Scientist: The target is a peptidoglycan binding domain from Arachnia: MTIERPGISRRSLLTTTAVGVPAMGLLGAANLFGAATANAVPPVTIDGYWGPQTTTAFQWLFGTVQDGVVSSQLASQSAPNTGLAGGWEWVADANAEGSAVIRAIQENLRIPVDGLIGPTTINAIQAHESQPQTGVLKAGSQTIKIVQQMLSYGRF

The starting nanobody is: QLQLVESGGGLVQPGGSLRLSCAASGFTVGVNRMAWVRQPHGKGLEYIATIFNRIDTTWYSDSVKGRFTISRDNAKNTLYLQMNSLKPEDTAMYYCAKTEYTDSSSGLQYYKGQGTQVTVSS

Predicted structure:
């Protein structure tokens, strides 16, 4: 299914749009990356804080825009989740649209894909890493450390 | 210049098998989310299989799960769909797609090729 972007953010340096009409089979013009230099896993510090390095490694792994930013997240999720460090864009809950990297994580975990970090997604990440499902990621989180270790191997 | 070329379609009897191929150029299959999408005549597009190429996580629709297998050969920059136990309702135009999650709330963009026809008929 073709999905159009809402207005282009400054993070998005692409030309757009896939054509979903089967009669002509046209190729879309949006080559979104110079990710050709990303054959090596991006560096990841294993510190239990999900910041721009961790986000960039996820973005590399799942092939989304690689800017170290988790865009358009619910501001209400900031305070409970002290392990979510720099690169998180917190917006008023009514305005949150979600982030491509979170959508990719959610699809990989086979949970509803809304692009928003929250207890459902955190529980699924915790379960994926065989950790207690607390629904929050605190500072120095063992779950985040395990994720960072796996990302450093180019896995999740 | 991004290009996707599907091949391997054809006429097959119920219960038969086919393997579809998708040769890609202008981007690397191994670092992108790739999918197979089909369109039965006169109907809408249906996503049937997806692969995240760096990490080999796959998804299948209920209509094909257990019968179809998505795979890739990164050295050849090629995506495959192995289709087994084919049924008349699998008759459709099959498209290979490069897909990408975006930051919009609707969140998915895709590019597809011209397609290859699969016809399952006794």
């Amino acid at each position: 299914m073709t999905i159009e972007r809402p207005g282009i953010s400054r993070r998005s340096l692409l030309t757009t749009t896939a054509v979903g009409v089967p009669a002509m089979g046209l190729l879309g013009a949006a080559n979104l990356f110079g990710a050709a230099t990303a054959n090596a896993v991006p560096p990841v510090t294993i510190d239990g804080y999900w910041g721009p390095q961790t986000t960039t490694a996820f973005q590399w792994l799942f092939g989304t825009v690689q800017d170290g930013v988790v865009s358009s997240q619910l501001a209400s999720q900031s305070a409970p989740n002290t392990g979510l460090a720099g690169g998180w864009e917190w917006v008023a809950d009514a305005n949150a649209e979600g982030s491509a990297v979170i959508r990719a994580i959610q699809e990989n975990l086979r949970i509803p894909v809304d692009g928003l970090i929250g207890p459902t997604t955190i529980n699924a990440i915790q379960a994926h890493e065989s950790q207690p499902q607390t629904g929050v990621l605190k500072a120095g989180s063992q779950t985040i450390k395990i994720v960072q270790q796996m990302l450093s191997y180019g896995r999740f | 210049q991004l290009q996707l070329v599907e091949s391997g379609g054809g006429l097959v009897q119920p219960g038969g098998s086919l393997r579809l191929s998708c040769a890609a150029s202008g981007f690397t299959v191994g670092v992108n989310r790739m999918a197979w999408v089909r369109q039965p005549h006169g109907k809408g597009l249906e996503y049937i299989a997806t692969i995240f190429n760096r990490i080999d996580t796959t998804w299948y629709s209920d209509s094909v799960k257990g019968r179809f297998t998505i795979s890739r050969d990164n050295a050849k920059n090629t995506l495959y769909l192995q289709m087994n136990s084919l049924k008349p309702e699998d008759t459709a135009m099959y498209y290979c797609a490069k897909t990408e999650y975006t930051d919009s709330s609707s969140g998915l963009q895709y590019y597809k090729g011209q397609g290859t026809q699969v016809t399952v008929s006794s």

Colleague: All structures and effects on binding here are computed estimates, untested by experiment.

Scientist: Numbering each chain sequentially, how does the binder edit S105P alter recognition of the target?

Colleague: Predicted recognition is unchanged, so the starting design remains the current lead. Serine grazes the target's Glu97 and Arg103, while proline rests against Glu97 to no evident advantage.

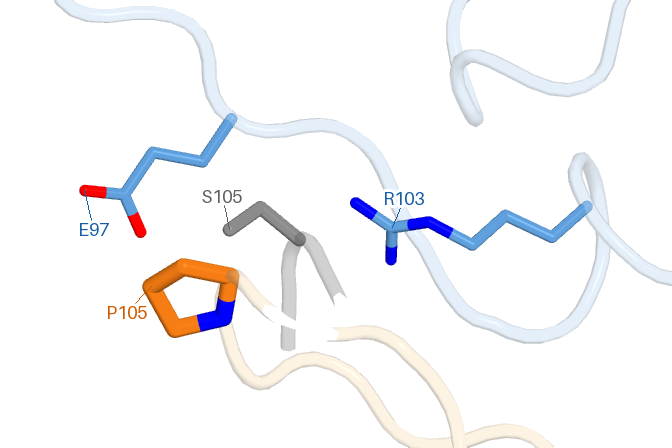
S105P beside target Glu97 and Arg103, with the old side chain gray, the new one orange and target residues blue. Here and below, any dashes link polar atoms that lie close in one sampled model; the text counts only contacts that most of the models share.

Scientist: True or false: R54K would boost affinity.

Colleague: False; predicted affinity drops sharply. The binder's Arg54, in CDR2, lies against target Trp60 and Leu61 and hydrogen-bonds to the backbones of Ala38 and Trp60. Lysine keeps the charge but yields no reliable pose, so arginine's broader hydrogen-bonding group may matter in this background.

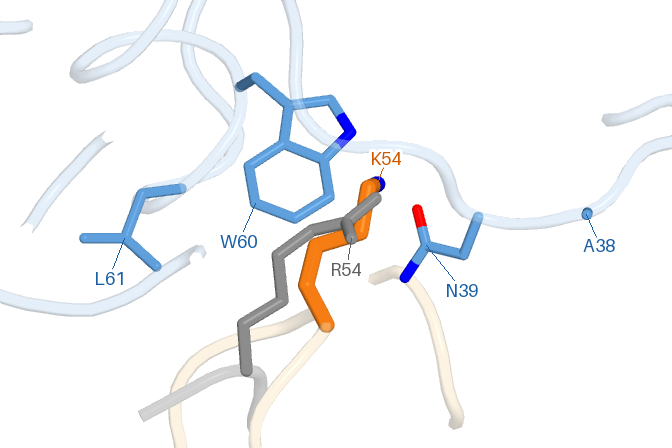
R54K near target Ala38, Asn39, Trp60 and Leu61.

Scientist: Does S106Y improve on the current lead?

Colleague: No, predicted binding declines. The binder's Ser106, in CDR3, has no lasting target contact, and the tyrosine variant cannot be placed with confidence. The contacts leave this loss unexplained.

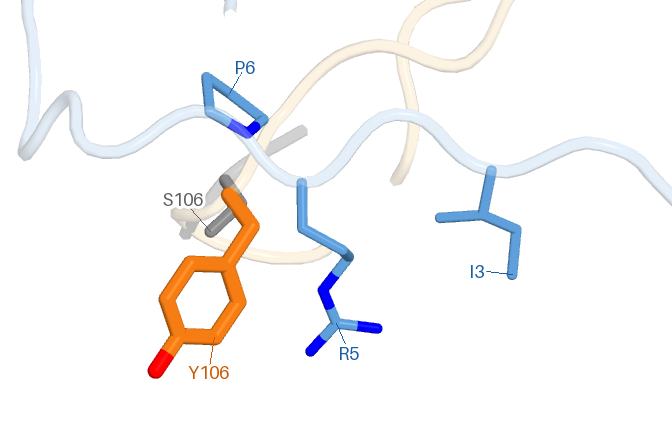
S106Y near target Ile3, Arg5 and Pro6.

Scientist: How does R54Y look for binding?

Colleague: Very poor; modelled binding deteriorates greatly, and arginine stays. No dependable pose emerges. A rigid aromatic ring presumably cannot reproduce arginine's reach to the target backbone at Ala38 and Trp60.

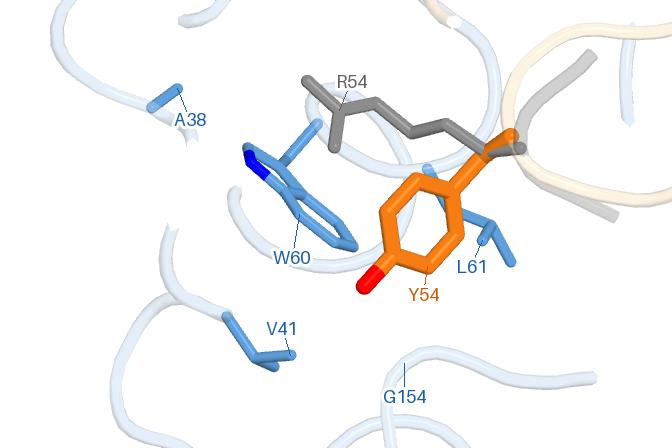
R54Y laid onto the earlier pose, near target Ala38, Trp60 and Leu61.

Scientist: Does S104G lose or gain affinity?

Colleague: It gains predicted affinity and becomes the current lead. Both serine and glycine hydrogen-bond through their backbone to target Arg103, so that bond needs no side chain. The pose shifts, and glycine's conformational freedom may let CDR3 settle more comfortably.

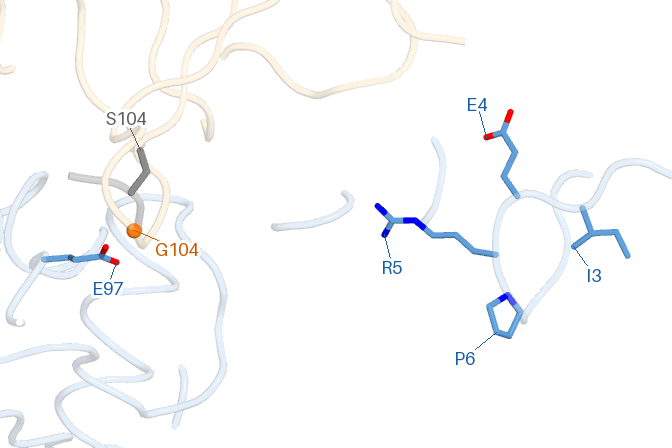
S104G near target Ile3, Glu4, Arg5, Pro6 and Glu97.

Scientist: Would you rate D103E positive, negative or null for affinity?

Colleague: Strongly negative, by prediction. The binder's Asp103 hydrogen-bonds to target Ser71 and the backbone of Ala100, despite the like charge of target Asp67 nearby. Glutamate gives no trustworthy pose; its extra length probably carries the carboxylate past those partners.

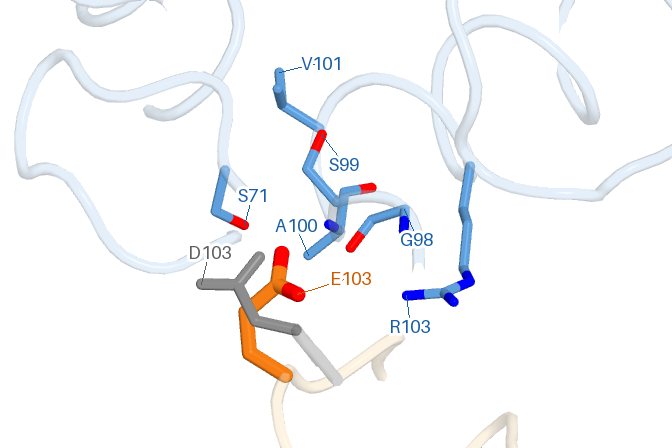
D103E laid onto the earlier pose, near target Ser71, Ala100 and Arg103.

Scientist: How does D103L alter recognition?

Colleague: Predicted recognition worsens greatly, with no settled pose. Leucine would remove any repulsion from target Asp67, but its side chain cannot hydrogen-bond to Ser71 or Ala100, which seems to matter more.

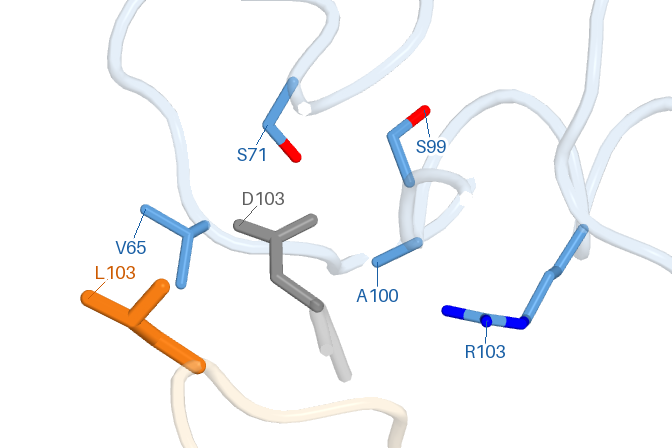
D103L laid onto the earlier pose, near target Val65, Ser71 and Ala100.

Scientist: True or false: E100D would raise affinity.

Colleague: False; computed affinity goes down, so glutamate stays. The binder's Glu100 only brushes target Gly63, and the shorter aspartate keeps no consistent contact as the pose shifts. So faint a contact hardly explains the decline.

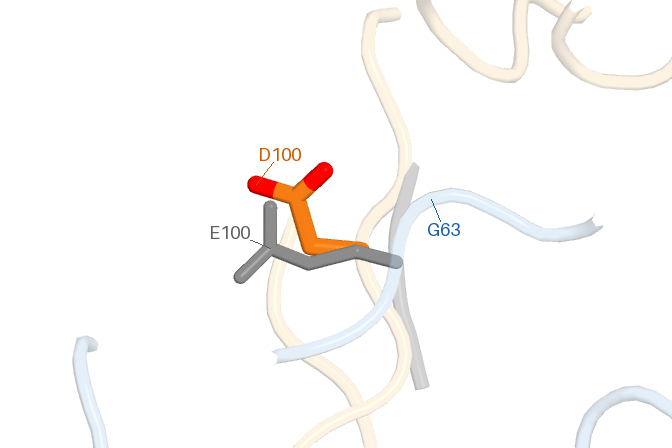
E100D near target Gly63.

Scientist: Does the D103M version bind better than the current lead?

Colleague: No, predicted binding declines steeply, and its placement is uncertain. Methionine is flexible but cannot replace aspartate's bonds to target Ser71 and Ala100. Together with the glutamate and leucine steps, this suggests a need for both short reach and polarity.

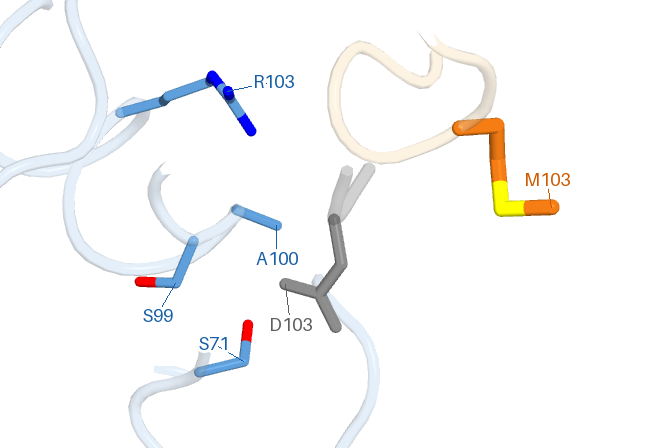
D103M laid onto the earlier pose, near target Ser71, Ser99 and Ala100.

Scientist: How does T57R look?

Colleague: Unremarkable, with predicted binding unchanged, so threonine stays. In the current lead it skims target Asn108 and Arg110. Arginine, in a shifted pose, lies against Asn108 and hydrogen-bonds to its side chain and backbone. The cost of ordering a long side chain may cancel that gain.

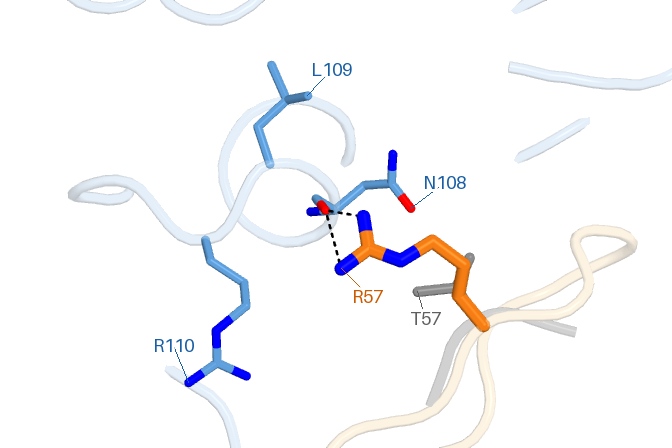
T57R near target Asn108, Leu109 and Arg110, with the old binder laid onto the new pose.

Scientist: With Gly104 now in the binder, does R54K lose or gain affinity?

Colleague: Neither, by prediction, and arginine is kept. Here arginine bonds to the backbone of target Trp60 without the Ala38 bond. Lysine loses the Trp60 bond but still nestles against Trp60 and Leu61. As the pose shifts, its backbone bonds to that of Leu61, and binder Asn53 also meets Leu61. These contacts may compensate, and the earlier step shows how much an edit's effect can depend on background.

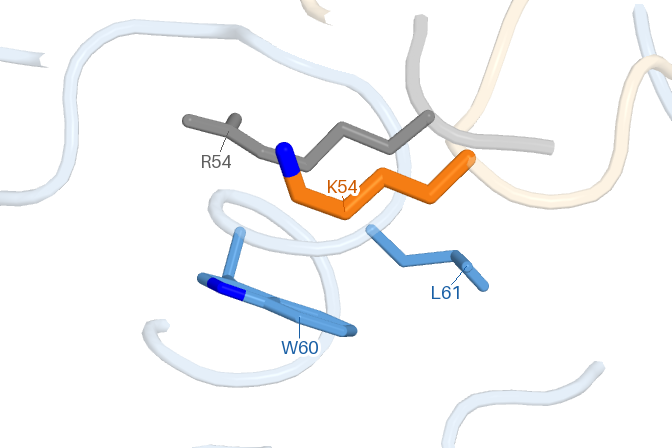
R54K near target Trp60 and Leu61, with the old binder laid onto the new pose.

Scientist: Rate F52L as positive, negative or null.

Colleague: Positive for expected affinity, and it joins S104G in the current lead. Phenylalanine sits against target Phe62, Glu107 and Asn108; leucine keeps Glu107 and Asn108 in a shifted pose. A smaller hydrophobic side chain may fit better against this helix, though no new contact accounts for the gain.

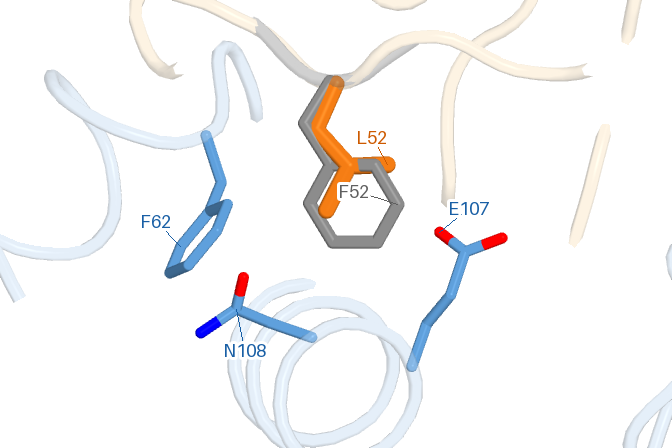
F52L near target Phe62, Glu107 and Asn108, with the old binder laid onto the new pose.

Scientist: How does S106T alter recognition?

Colleague: Modelled recognition is unchanged, so serine stays. In the current lead, Ser106 shares a backbone hydrogen bond with target Ser9. Threonine has no persistent contact, but the pose shifts and binder Arg54 gains a backbone bond to target Leu61, possibly an even trade.

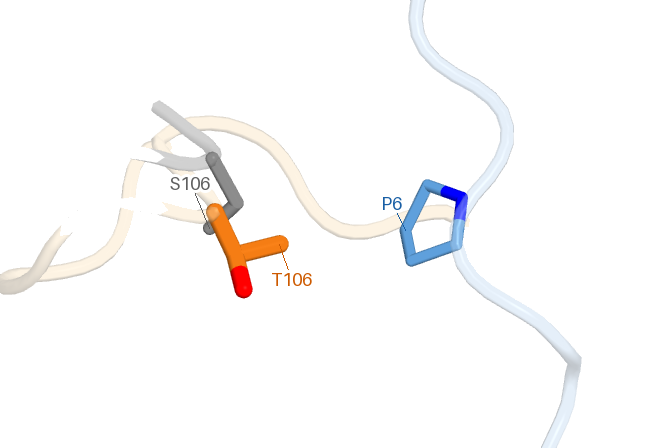
S106T near target Pro6, with the old binder laid onto the new pose.

Scientist: True or false: S106N would boost affinity.

Colleague: False; predicted affinity stays level, and the edit is dropped. The binder adopts a different pose, where asparagine grazes target Ile3 and the Ser9 bond is gone. That bond again appears dispensable.

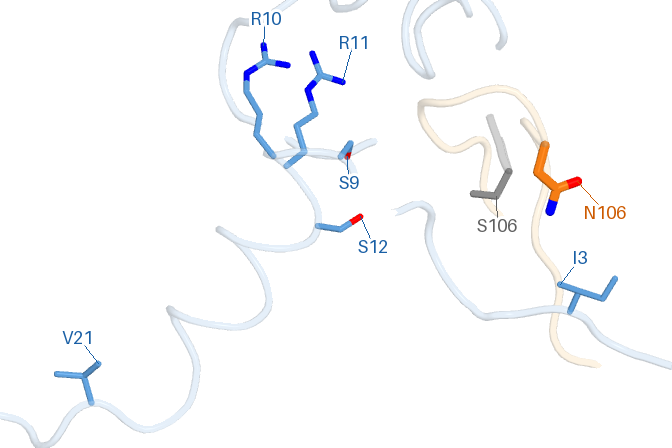
S106N near target Ile3, Ser9 and Arg10.

Scientist: Does S105K improve binding over the current lead?

Colleague: No, predicted binding is on a par, so serine remains. The pose shifts and lysine leans on target Glu97, which serine only brushes. Despite their opposite charges, no salt bridge appears, and as with proline, closer contact brings no benefit.

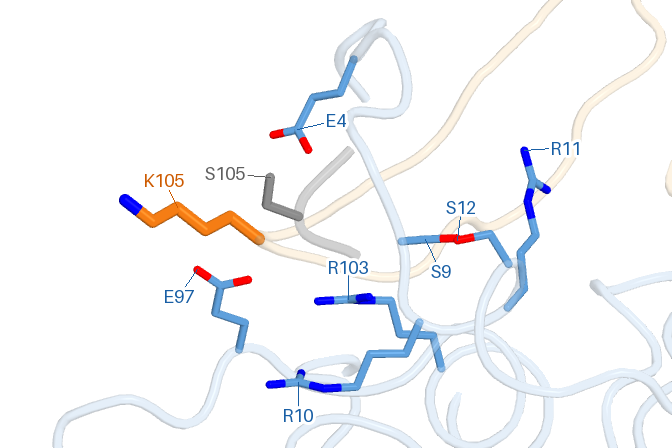
S105K near target Glu4, Glu97 and Arg103.

Scientist: How does L52N look for binding?

Colleague: Poor; modelled binding deteriorates, and leucine stays. Asparagine scarcely reaches target Glu107 and Asn108, where leucine fits closely, although binder Arg33 gains packing against Glu107 as the pose shifts. Since leucine and asparagine are similar in size, nonpolar character probably matters here.

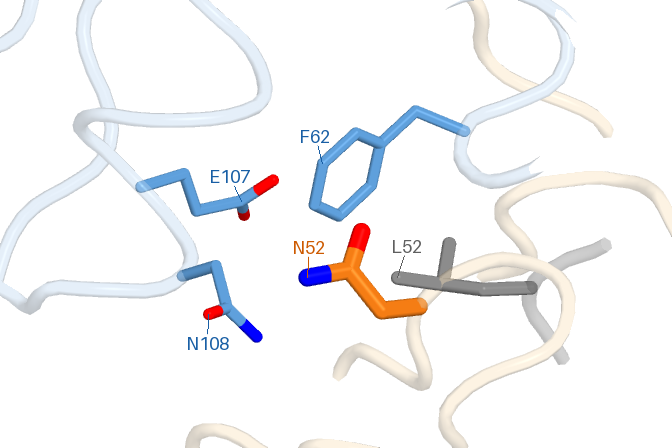
L52N near target Phe62, Glu107 and Asn108.

Scientist: Does T102Y lose or gain affinity?

Colleague: It loses a great deal of predicted affinity. The binder's Thr102 hydrogen-bonds through its backbone to target Arg103, whereas the variant has no credible pose. Tyrosine has the same backbone atoms, so its bulk may disturb the loop shape that presents them.

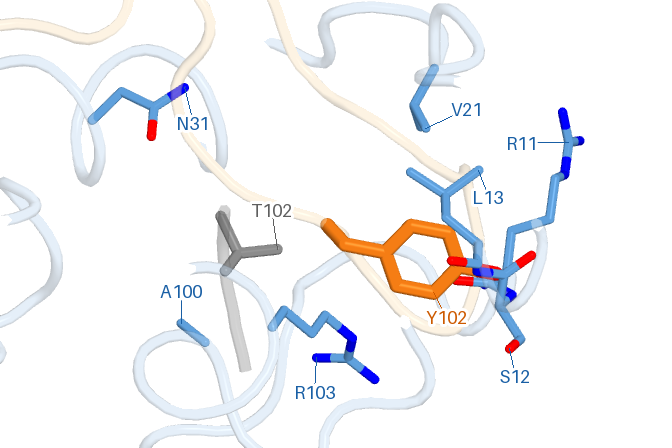
T102Y laid onto the earlier pose, near target Arg11, Ala100 and Arg103.

Scientist: Is N53G positive, negative or null for affinity?

Colleague: Strongly positive, by prediction, making it the current lead. Asparagine rests on target Phe62 and hydrogen-bonds to its backbone, while glycine only skims Leu61 and Phe62. However, the pose shifts and neighbouring binder Arg54 gains a backbone-to-backbone bond with Leu61. Glycine may allow a more relaxed CDR2 turn; the bond alone is unlikely to explain the gain, since it also appears with S106T.

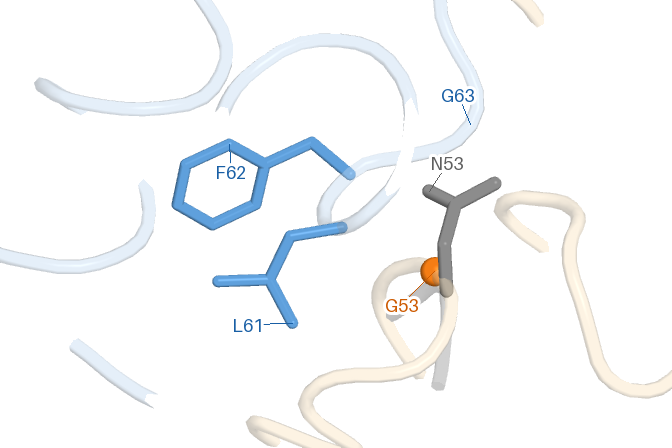
N53G near target Leu61, Phe62 and Gly63.

Scientist: Which design comes out best overall?

Colleague: The one carrying F52L, N53G and S104G, which has a confidently modelled interface and is predicted to bind far better than the start: QLQLVESGGGLVQPGGSLRLSCAASGFTVGVNRMAWVRQPHGKGLEYIATILGRIDTTWYSDSVKGRFTISRDNAKNTLYLQMNSLKPEDTAMYYCAKTEYTDGSSGLQYYKGQGTQVTVSS

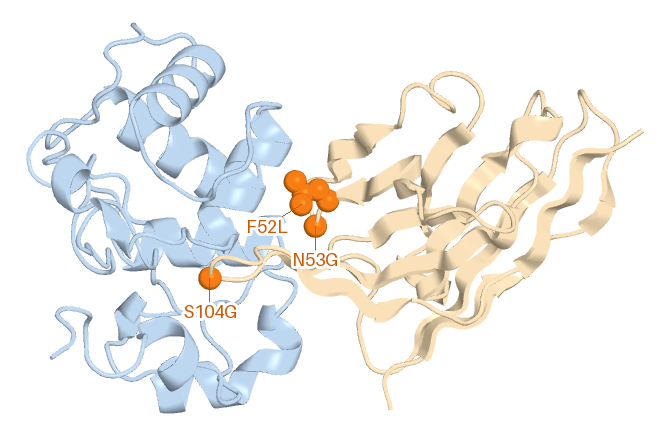
The whole final complex, with the target pale blue, the binder pale orange and side chains that differ from the start as orange spheres.

Scientist: What does this target want from a binder?

Colleague: The predictions favor binder Arg54 and hydrophobic Ile55 against the target's helical stretch from Trp60 to Phe62, with glycine at binder position 53. At position 52, medium-sized, nonpolar leucine does best of those tried, touching target Phe62, Glu107 and Asn108 in the final complex.

Along the target helix from Ala100 to Asn108, binder Arg33 forms a salt bridge with Glu107, Tyr101 supplies aromatic packing and a hydrogen bond, and Thr57 bonds to Asn108. Just beyond, the binder's Thr58 backbone bonds to target Arg110. The roles of Arg33, Ile55, Thr58 and Tyr101 rest on contacts alone, as no step edits them.

In CDR3, the predictions favor short, polar Asp103 for target Ser71 and Ala100, and compact Thr102 and Gly104, whose backbones engage target Arg103. They disfavor tyrosine at binder positions 54, 102 and 106, asparagine at 52, a shortened Glu100, and longer or nonpolar replacements for Asp103. Lysine at 54 is tolerated in only one of the backgrounds tried, and extra contact at 57 or 105 brings no predicted gain.